A helical protein surface that mixes charged and nonpolar residues poses a double problem. A binder must cover leucine, alanine and proline side chains while accommodating the aspartates, glutamate and arginines around them, and any polar group it strips of water needs a new partner. The site considered here is such a surface, on a class I SAM-dependent methyltransferase from Pseudomonadota, and the binder is a nanobody.

Target sequence: MAILQRGLRGGLMARAYRKVLHSWYLNDIAFDVRLHAKREAVAYIVEHMQAAMMLRDRFALLRFALARAPQSGLVLEFGVEKGLSITCLANATTRIVHGFDSFQGLPDDWSGTAAARGTFDRQGTPPKVPANARLHVGWFDATLPRFLAEASEPVALLHVDCDIYSSTRTIFDLLGPRLVAGSVIVFDEYFNYPGWRQHEYKAFQEFCAAGGRRYRYLGYAGEKGHVAVVMED

Starting nanobody: EVQLVESGGGLVQAGGSLRLSCVASGITISNRMLAWYRQPPGNERDWVATIYKEHTDYADSVKGRFTVSRDNAKNTLYLQMNSLEPEDTATYYCWDYRHNIWGQGTLVTVSS

Folding the sequences together gives this model.
Amino acid sequence: MAILQRGLRGGLMARAYRKVLHSWYLNDIAFDVRLHAKREAVAYIVEHMQAAMMLRDRFALLRFALARAPQSGLVLEFGVEKGLSITCLANATTRIVHGFDSFQGLPDDWSGTAAARGTFDRQGTPPKVPANARLHVGWFDATLPRFLAEASEPVALLHVDCDIYSSTRTIFDLLGPRLVAGSVIVFDEYFNYPGWRQHEYKAFQEFCAAGGRRYRYLGYAGEKGHVAVVMED
Amino acid sequence: EVQLVESGGGLVQAGGSLRLSCVASGITISNRMLAWYRQPPGNERDWVATIYKEHTDYADSVKGRFTVSRDNAKNTLYLQMNSLEPEDTATYYCWDYRHNIWGQGTLVTVSS
Repeated sequence: MAILQRGLRGGLMARAYRKVLHSWYLNDIAFDVRLHAKREAVAYIVEHMQAAMMLRDRFALLRFALARAPQSGLVLEFGVEKGLSITCLANATTRIVHGFDSFQGLPDDWSGTAAARGTFDRQGTPPKVPANARLHVGWFDATLPRFLAEASEPVALLHVDCDIYSSTRTIFDLLGPRLVAGSVIVFDEYFNYPGWRQHEYKAFQEFCAAGGRRYRYLGYAGEKGHVAVVMED
Repeated sequence: EVQLVESGGGLVQAGGSLRLSCVASGITISNRMLAWYRQPPGNERDWVATIYKEHTDYADSVKGRFTVSRDNAKNTLYLQMNSLEPEDTATYYCWDYRHNIWGQGTLVTVSS
């Protein structure tokens, strides 16, 4: 601080520093919109998640959530993409981990973000996954009913990584009867992005309100928008 | 109270057709996940067909021969069974996924 004071005494360095800050802060609307969303997420954590654990990243949160989930029951992921999270889950359990993805990108625009319909398209090509992971390729409206006709167990762990409201709502419409007390849900995009109240958060809140369902927050990651909950009924 | 009642079963010769009905009460069937299963004599219950919204799906053994549909006005699920084979002989059940409710079944016998 004392050394920098000499450079700032000339007025030129302070003026240049101030110009950079004004240009960066005043002209970058996208930065300010994202900062606003982050501030909302922090306020949400302070108000609603004081008993929840803060984990370092999404993989730490997934392992933590799986350890808190029932020892038996379905382990499901919606939104597989490159297979990083399904691999994390599959390496952490001997159970079959079921992944659902069309591998054709977003079915609709992710409003509030830069991700348009078709973003994350893998041209229908699934990634390589561990031997105890099974992929159900297609849109959830088509693949999930077929799976549920053959599987009868309640959900132990559900990982929601499908970003947008419509995809998440389909998941809860179909999986609602399998979500029981003790079921753990991990959201990849719960908050901390522009418009977050309109997507995974909204679908989950509507699901809980419609059924009078109770839950508590188990954890969140210290980065991005990852959140884990446990169903209480 | 949710109830499902199947009807339309009977004796039919190989190559024939039947239409099964499942009348629901206590629920509205529109947009629900519903399914048909069958239990051959002395065997386990097998999945036949599922309907959810506009999506239908079928077991490989019945694809192209069976069609699941619903009539929302009559609150009724249908299974149209064509080109019947003796291996289709079973008691047929409808199933409401949300409540895990089964009908009592309707017997279909296909003679050679």

All structures and binding outcomes below are computational estimates, and none has been measured. Numbering runs sequentially along each chain and follows no antibody scheme.

In the starting model, the binder's M33 in CDR1 lies against target P145, L148, A149 and L174. From the framework, Y37 hydrogen-bonds to the backbone of target A149, and W47 covers R146 and A149. In CDR2, Y52 meets target D141, P145 and L174, H55 touches D141, and D57 forms a salt bridge with R146. In CDR3, Y97 rests on target L148, L174, P177 and R178 and hydrogen-bonds to the L174 backbone, while R98 bonds to the D173 backbone.

Substitutions always refer to the binder. Each design is compared with the working design, the best so far, which is initially the starting nanobody.

## Design 1: Y97F

Y97F, in CDR3, is computed to be strongly unfavorable. Phenylalanine keeps the ring that lies against target L148, L174, P177 and R178, yet the variant cannot be placed reliably on the target. Since only the hydroxyl is removed, the hydrogen bond to the L174 backbone plausibly matters more than its small size suggests.

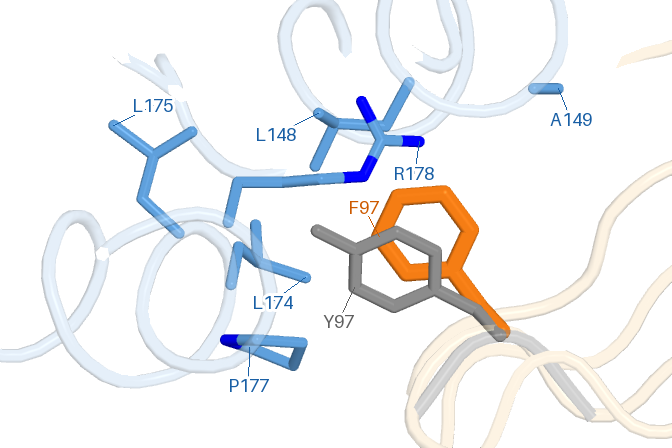
Y97F laid onto the earlier pose near target L148, L174, P177 and R178, with the old side chain gray, the new one orange and target residues blue. The close-ups each come from a single predicted structure, whose polar contacts are dashed; the text goes by what most predictions agree on, which may be fewer bonds.

## Design 2: Y97W

With Y97W, the nanobody ranks far lower, and its binding mode becomes uncertain. Tryptophan offers a hydrogen-bond donor, but on a wider ring and at a different angle, so it may be unable to reproduce tyrosine's bond to target L174.

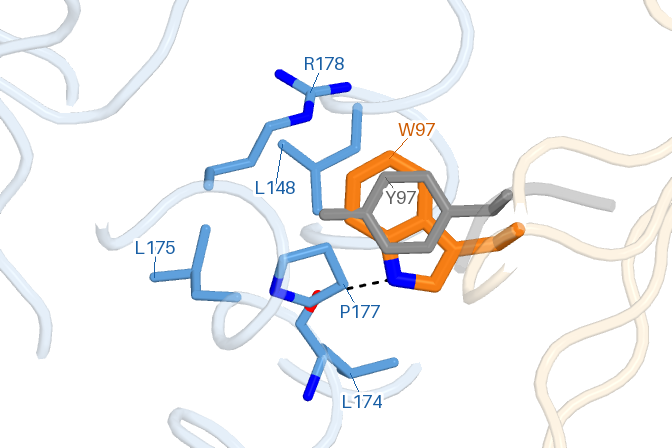
Y97W beside target L148, L174, P177 and R178.

## Design 3: Y97L

Y97L is expected to reduce affinity sharply, and no dependable complex emerges. Leucine might seem a natural partner for target L148 and L174, but its side chain cannot hydrogen-bond. Nonpolar contact alone appears insufficient here.

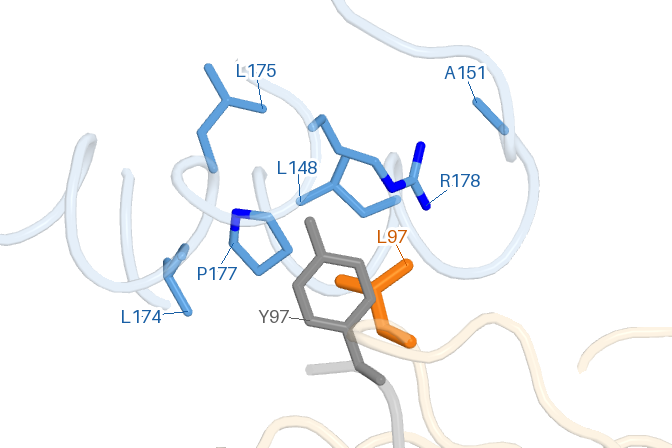
Y97L among target L148, A151, L174 and P177.

## Design 4: Y97R

The substitution Y97R is expected to hurt considerably, again leaving the pose unresolved. Arginine has donors to spare, but it is long and flexible and would bring a positive charge near target R178, which could outweigh any bond it makes. The starting nanobody remains the working design.

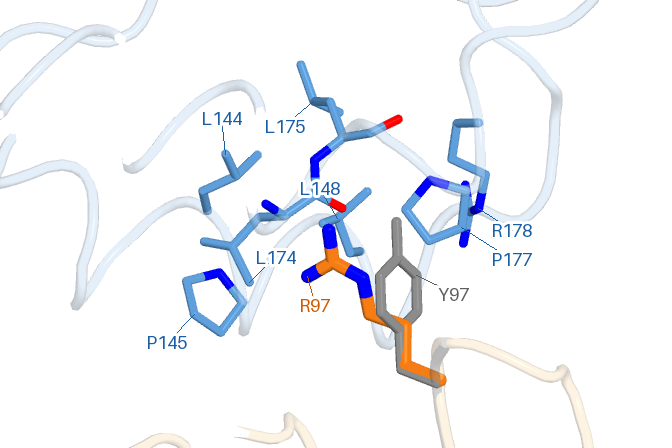
Y97R superimposed on the earlier pose, with target L148, L174, P177 and R178.

## Design 5: S30E and N31G

Together, S30E and N31G in CDR1 are computed to be favorable. Neither position holds a steady contact with the target before or after, and the one change elsewhere is that Y97 stops packing against target L174 while keeping its backbone hydrogen bond. These contacts do not explain the gain. An effect on loop shape or charge is possible, and neither substitution can be credited alone. Both enter the working design.

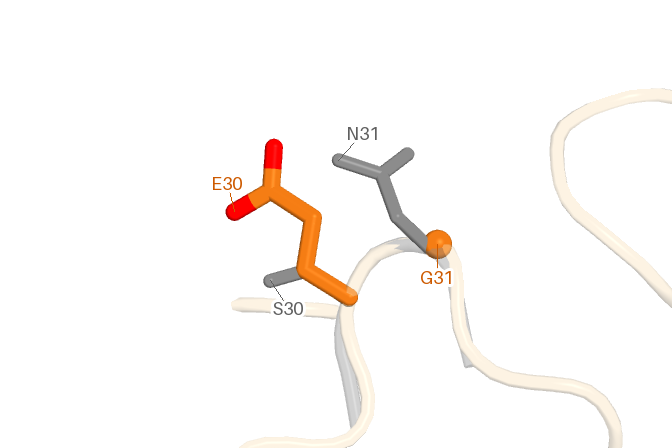
S30E and N31G, with no target residue close enough to be drawn.

## Design 6: Y52R and Y97S

Combining Y52R in CDR2 with Y97S in CDR3 ranks far lower. Both rings are removed at once, one from target D141, P145 and L174 and the other from L148, P177 and R178, and the model finds no convincing arrangement. The pair cannot show what each substitution costs.

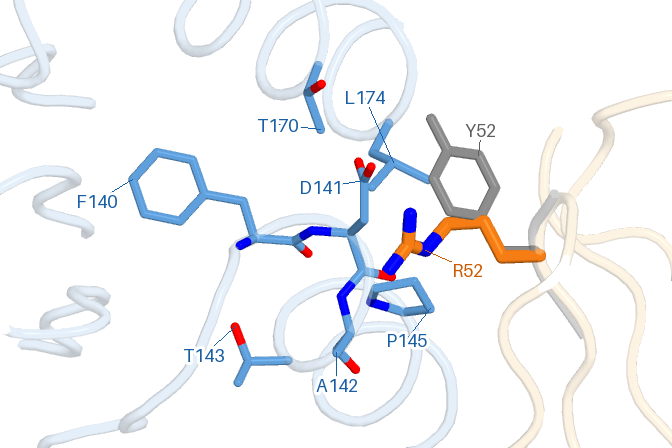
Y52R overlaid on the earlier pose near target D141, P145, T170 and L174.

## Design 7: Y97F

Y97F, now made alongside E30 and G31, is again computed to be highly unfavorable. The binding geometry is uncertain once more, so the altered CDR1 does not compensate for the missing hydroxyl. The repeat supports a role for the hydrogen bond to target L174.

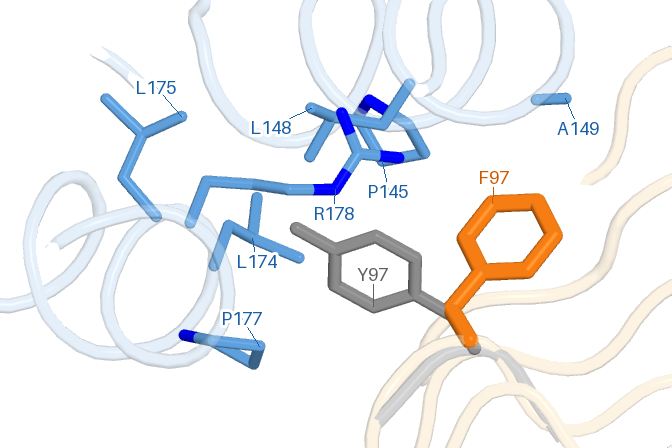
Y97F placed on the earlier pose beside target L148, L174, P177 and R178.

## Design 8: R98N

R98N, in CDR3, leaves the ranking essentially unchanged. Arginine's hydrogen bond to the target D173 backbone disappears, asparagine only grazes P177, and Y97 regains its packing against L174. Either the lost bond contributes little or the recovered packing offsets it. The working design keeps R98.

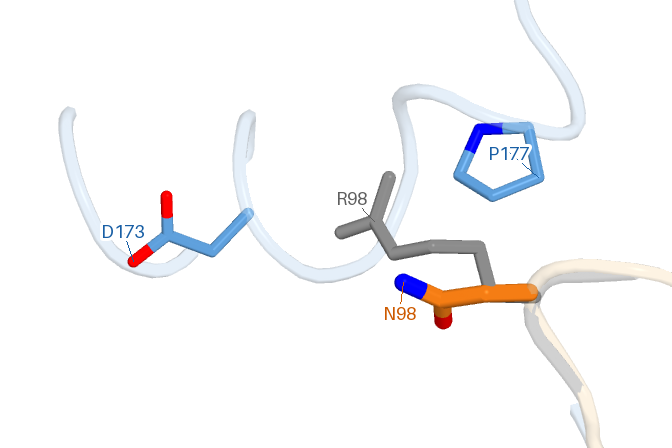
R98N next to target D173 and P177.

## Design 9: Y97M

A large loss of affinity is expected from Y97M, which yields no trustworthy pose. Methionine could in principle mold itself to target L148 and P177, but its side chain has no donor for the L174 backbone. Flexibility seems no replacement for that polar interaction.

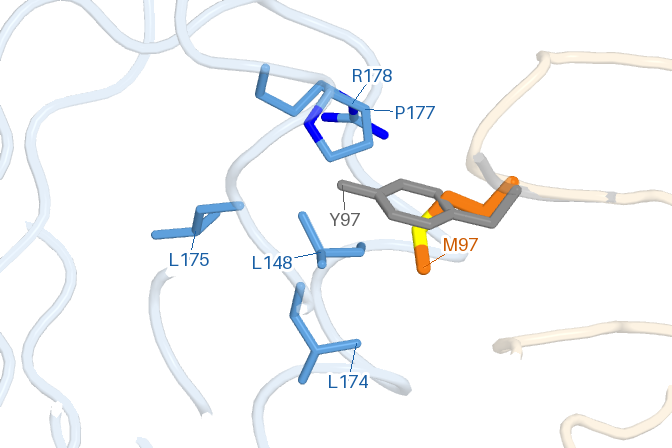
Y97M set onto the earlier pose near target L148, L174, P177 and R178.

## Design 10: Y52W

Y52W, in CDR2, ranks much lower. Tryptophan retains tyrosine's contacts with target D141, P145 and L174 and also reaches T170, so the contacts alone do not account for the loss. The larger ring may fit awkwardly, or the hydroxyl may be missed. Touching more of the target does not guarantee a better design.

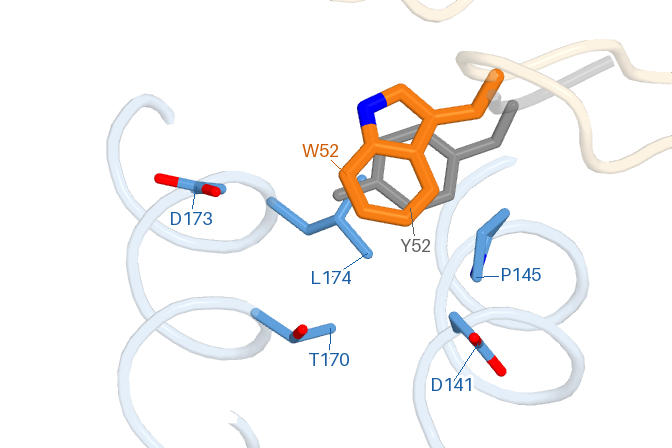
Y52W against target D141, P145, T170 and L174.

## Design 11: Y52R

On its own, Y52R is expected to hurt badly. Although arginine could in principle pair with target D141, no reliable complex forms in the model. A flat ring of tyrosine's size probably suits P145 and L174 better than a charged chain does. This substitution could by itself account for the loss in design 6, leaving the effect of Y97S unknown.

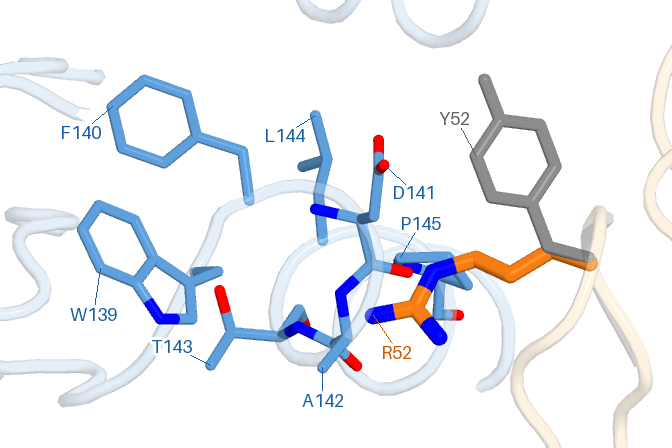
Y52R laid over the earlier pose near target F140, D141, A142 and P145.

## Design 12: M33L

M33L, in CDR1, is expected to enhance affinity. Methionine touches target P145, L148, A149 and L174, whereas leucine keeps only P145 and L148, and the binder's W47 gains contact with target E150. A shorter, branched side chain with less freedom to lose may settle more readily on this nonpolar patch and let its neighbors adjust. L33 joins the working design.

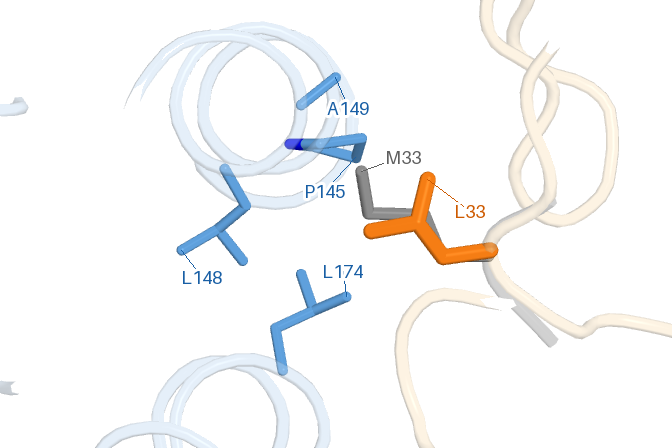
M33L with target P145, L148, A149 and L174.

## Design 13: L33F

With L33F, predicted affinity stays about level. Phenylalanine holds target P145 and L148 and extends to L174, while the binder's T50 loses its packing on P145. The patch seems to accept a larger nonpolar group, perhaps trading one contact for another, and leucine is retained.

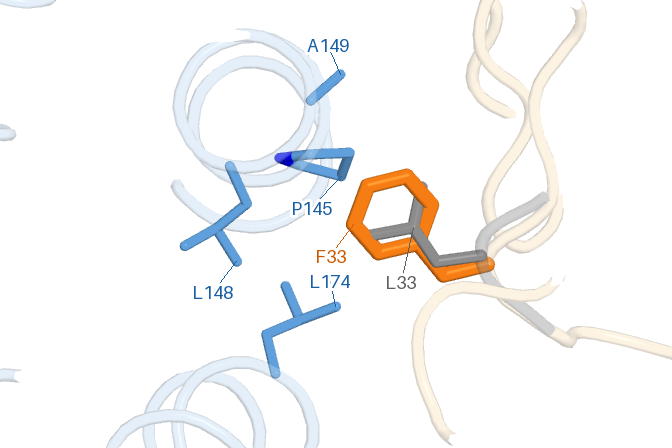
L33F facing target P145, L148, A149 and L174.

## Design 14: Y97N

Y97N is computed to be favorable. Asparagine gives up tyrosine's packing on target L148, P177 and R178 but preserves a hydrogen bond to the L174 backbone. Elsewhere, the binder's L33 gains contact with target L174 and Y37 with A149, while T50 and W95 lose their packing on P145 and A149, respectively.

The ring is thus dispensable in this background. A reading consistent with the earlier substitutions is that position 97 needs a well-placed neutral donor: phenylalanine, leucine and methionine have none, while tryptophan and arginine may bring the wrong shape or charge. N97 is carried forward.

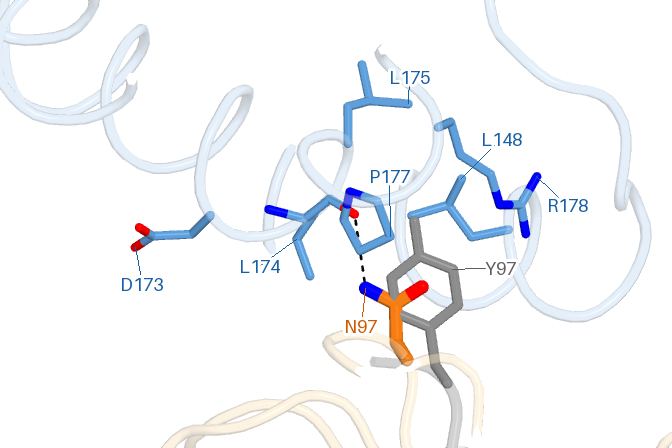
Y97N near target L148, D173, L174, P177 and R178.

## Design 15: L33M and N97L

The pair L33M and N97L is expected to reduce affinity greatly, and the variant has no well-defined pose. It reverses a favorable substitution over target P145 and L148 and removes the amide that presumably bonds to the L174 backbone. Leucine at 97 is the likelier main cause, since it is poorly tolerated in design 3 whereas M33 supports a stable pose in earlier designs, but the two effects are not separated here.

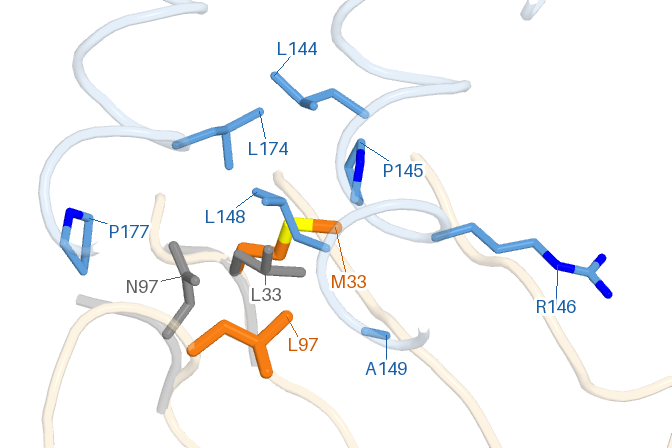
L33M and N97L mapped onto the earlier pose, with target P145, L148, A149 and L174.

## Design 16: T50Y

T50Y, in CDR2, ranks lower. Threonine only brushes target P145 and A149, whereas tyrosine packs against P145 and R146 and hydrogen-bonds to the A142 backbone. Meanwhile, the binder's W47 loses its contact with target E150. The added bulk may disturb neighboring interactions by more than the new ones repay, so T50 stays.

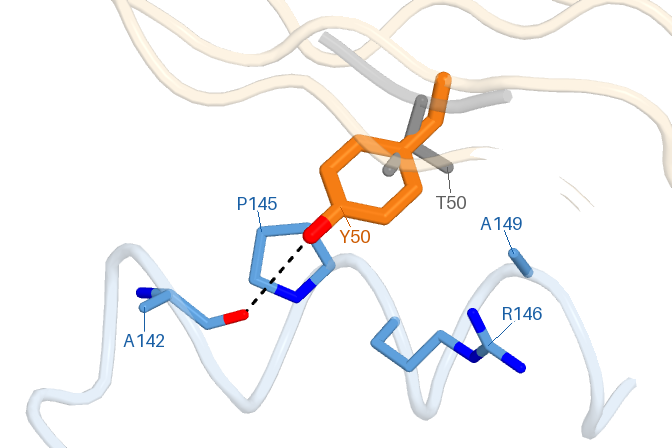
T50Y beside target A142, P145, R146 and A149.

## The resulting nanobody and its site

Design 14 is the best overall. It carries S30E, N31G, M33L and Y97N, has a confidently predicted interface, and ranks far higher than the starting nanobody.

Final sequence: EVQLVESGGGLVQAGGSLRLSCVASGITIEGRLLAWYRQPPGNERDWVATIYKEHTDYADSVKGRFTVSRDNAKNTLYLQMNSLEPEDTATYYCWDNRHNIWGQGTLVTVSS

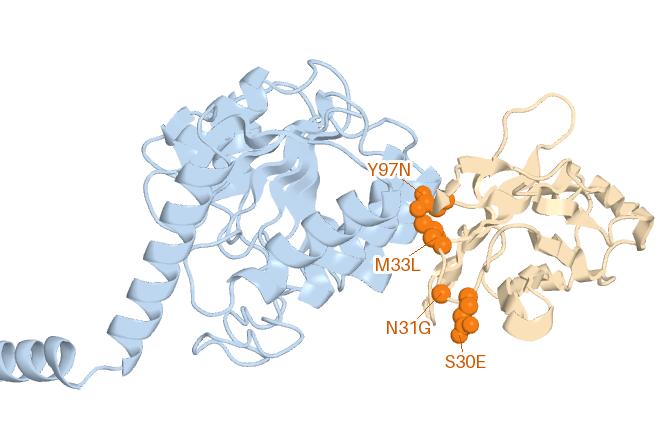
The whole final complex, with the target pale blue, the binder pale orange and the side chains that differ from the start as orange spheres.

The predictions favor a nonpolar side chain at binder position 33, covering target P145, L148 and L174, with leucine ahead of methionine and phenylalanine about equal to leucine. At 97 they favor a neutral hydrogen-bond donor for the L174 backbone, preferably asparagine and otherwise tyrosine. At 52 they favor tyrosine across D141, P145 and L174.

Around these, the binder's Y37 bonds to the target A149 backbone, W47 covers R146, A149 and E150, H55 meets D141 and A142, and D57 pairs with R146. These four are never varied, so their roles rest on the modelled contacts alone. Position 98 tolerates asparagine, and E30 with G31 is favored as a pair despite making no steady contact.

The choices to avoid are a purely nonpolar side chain at 97, tryptophan or arginine at either 52 or 97, and tyrosine in place of the small T50. In these predictions, the site rewards a close nonpolar fit and a well-placed backbone hydrogen bond more than added bulk.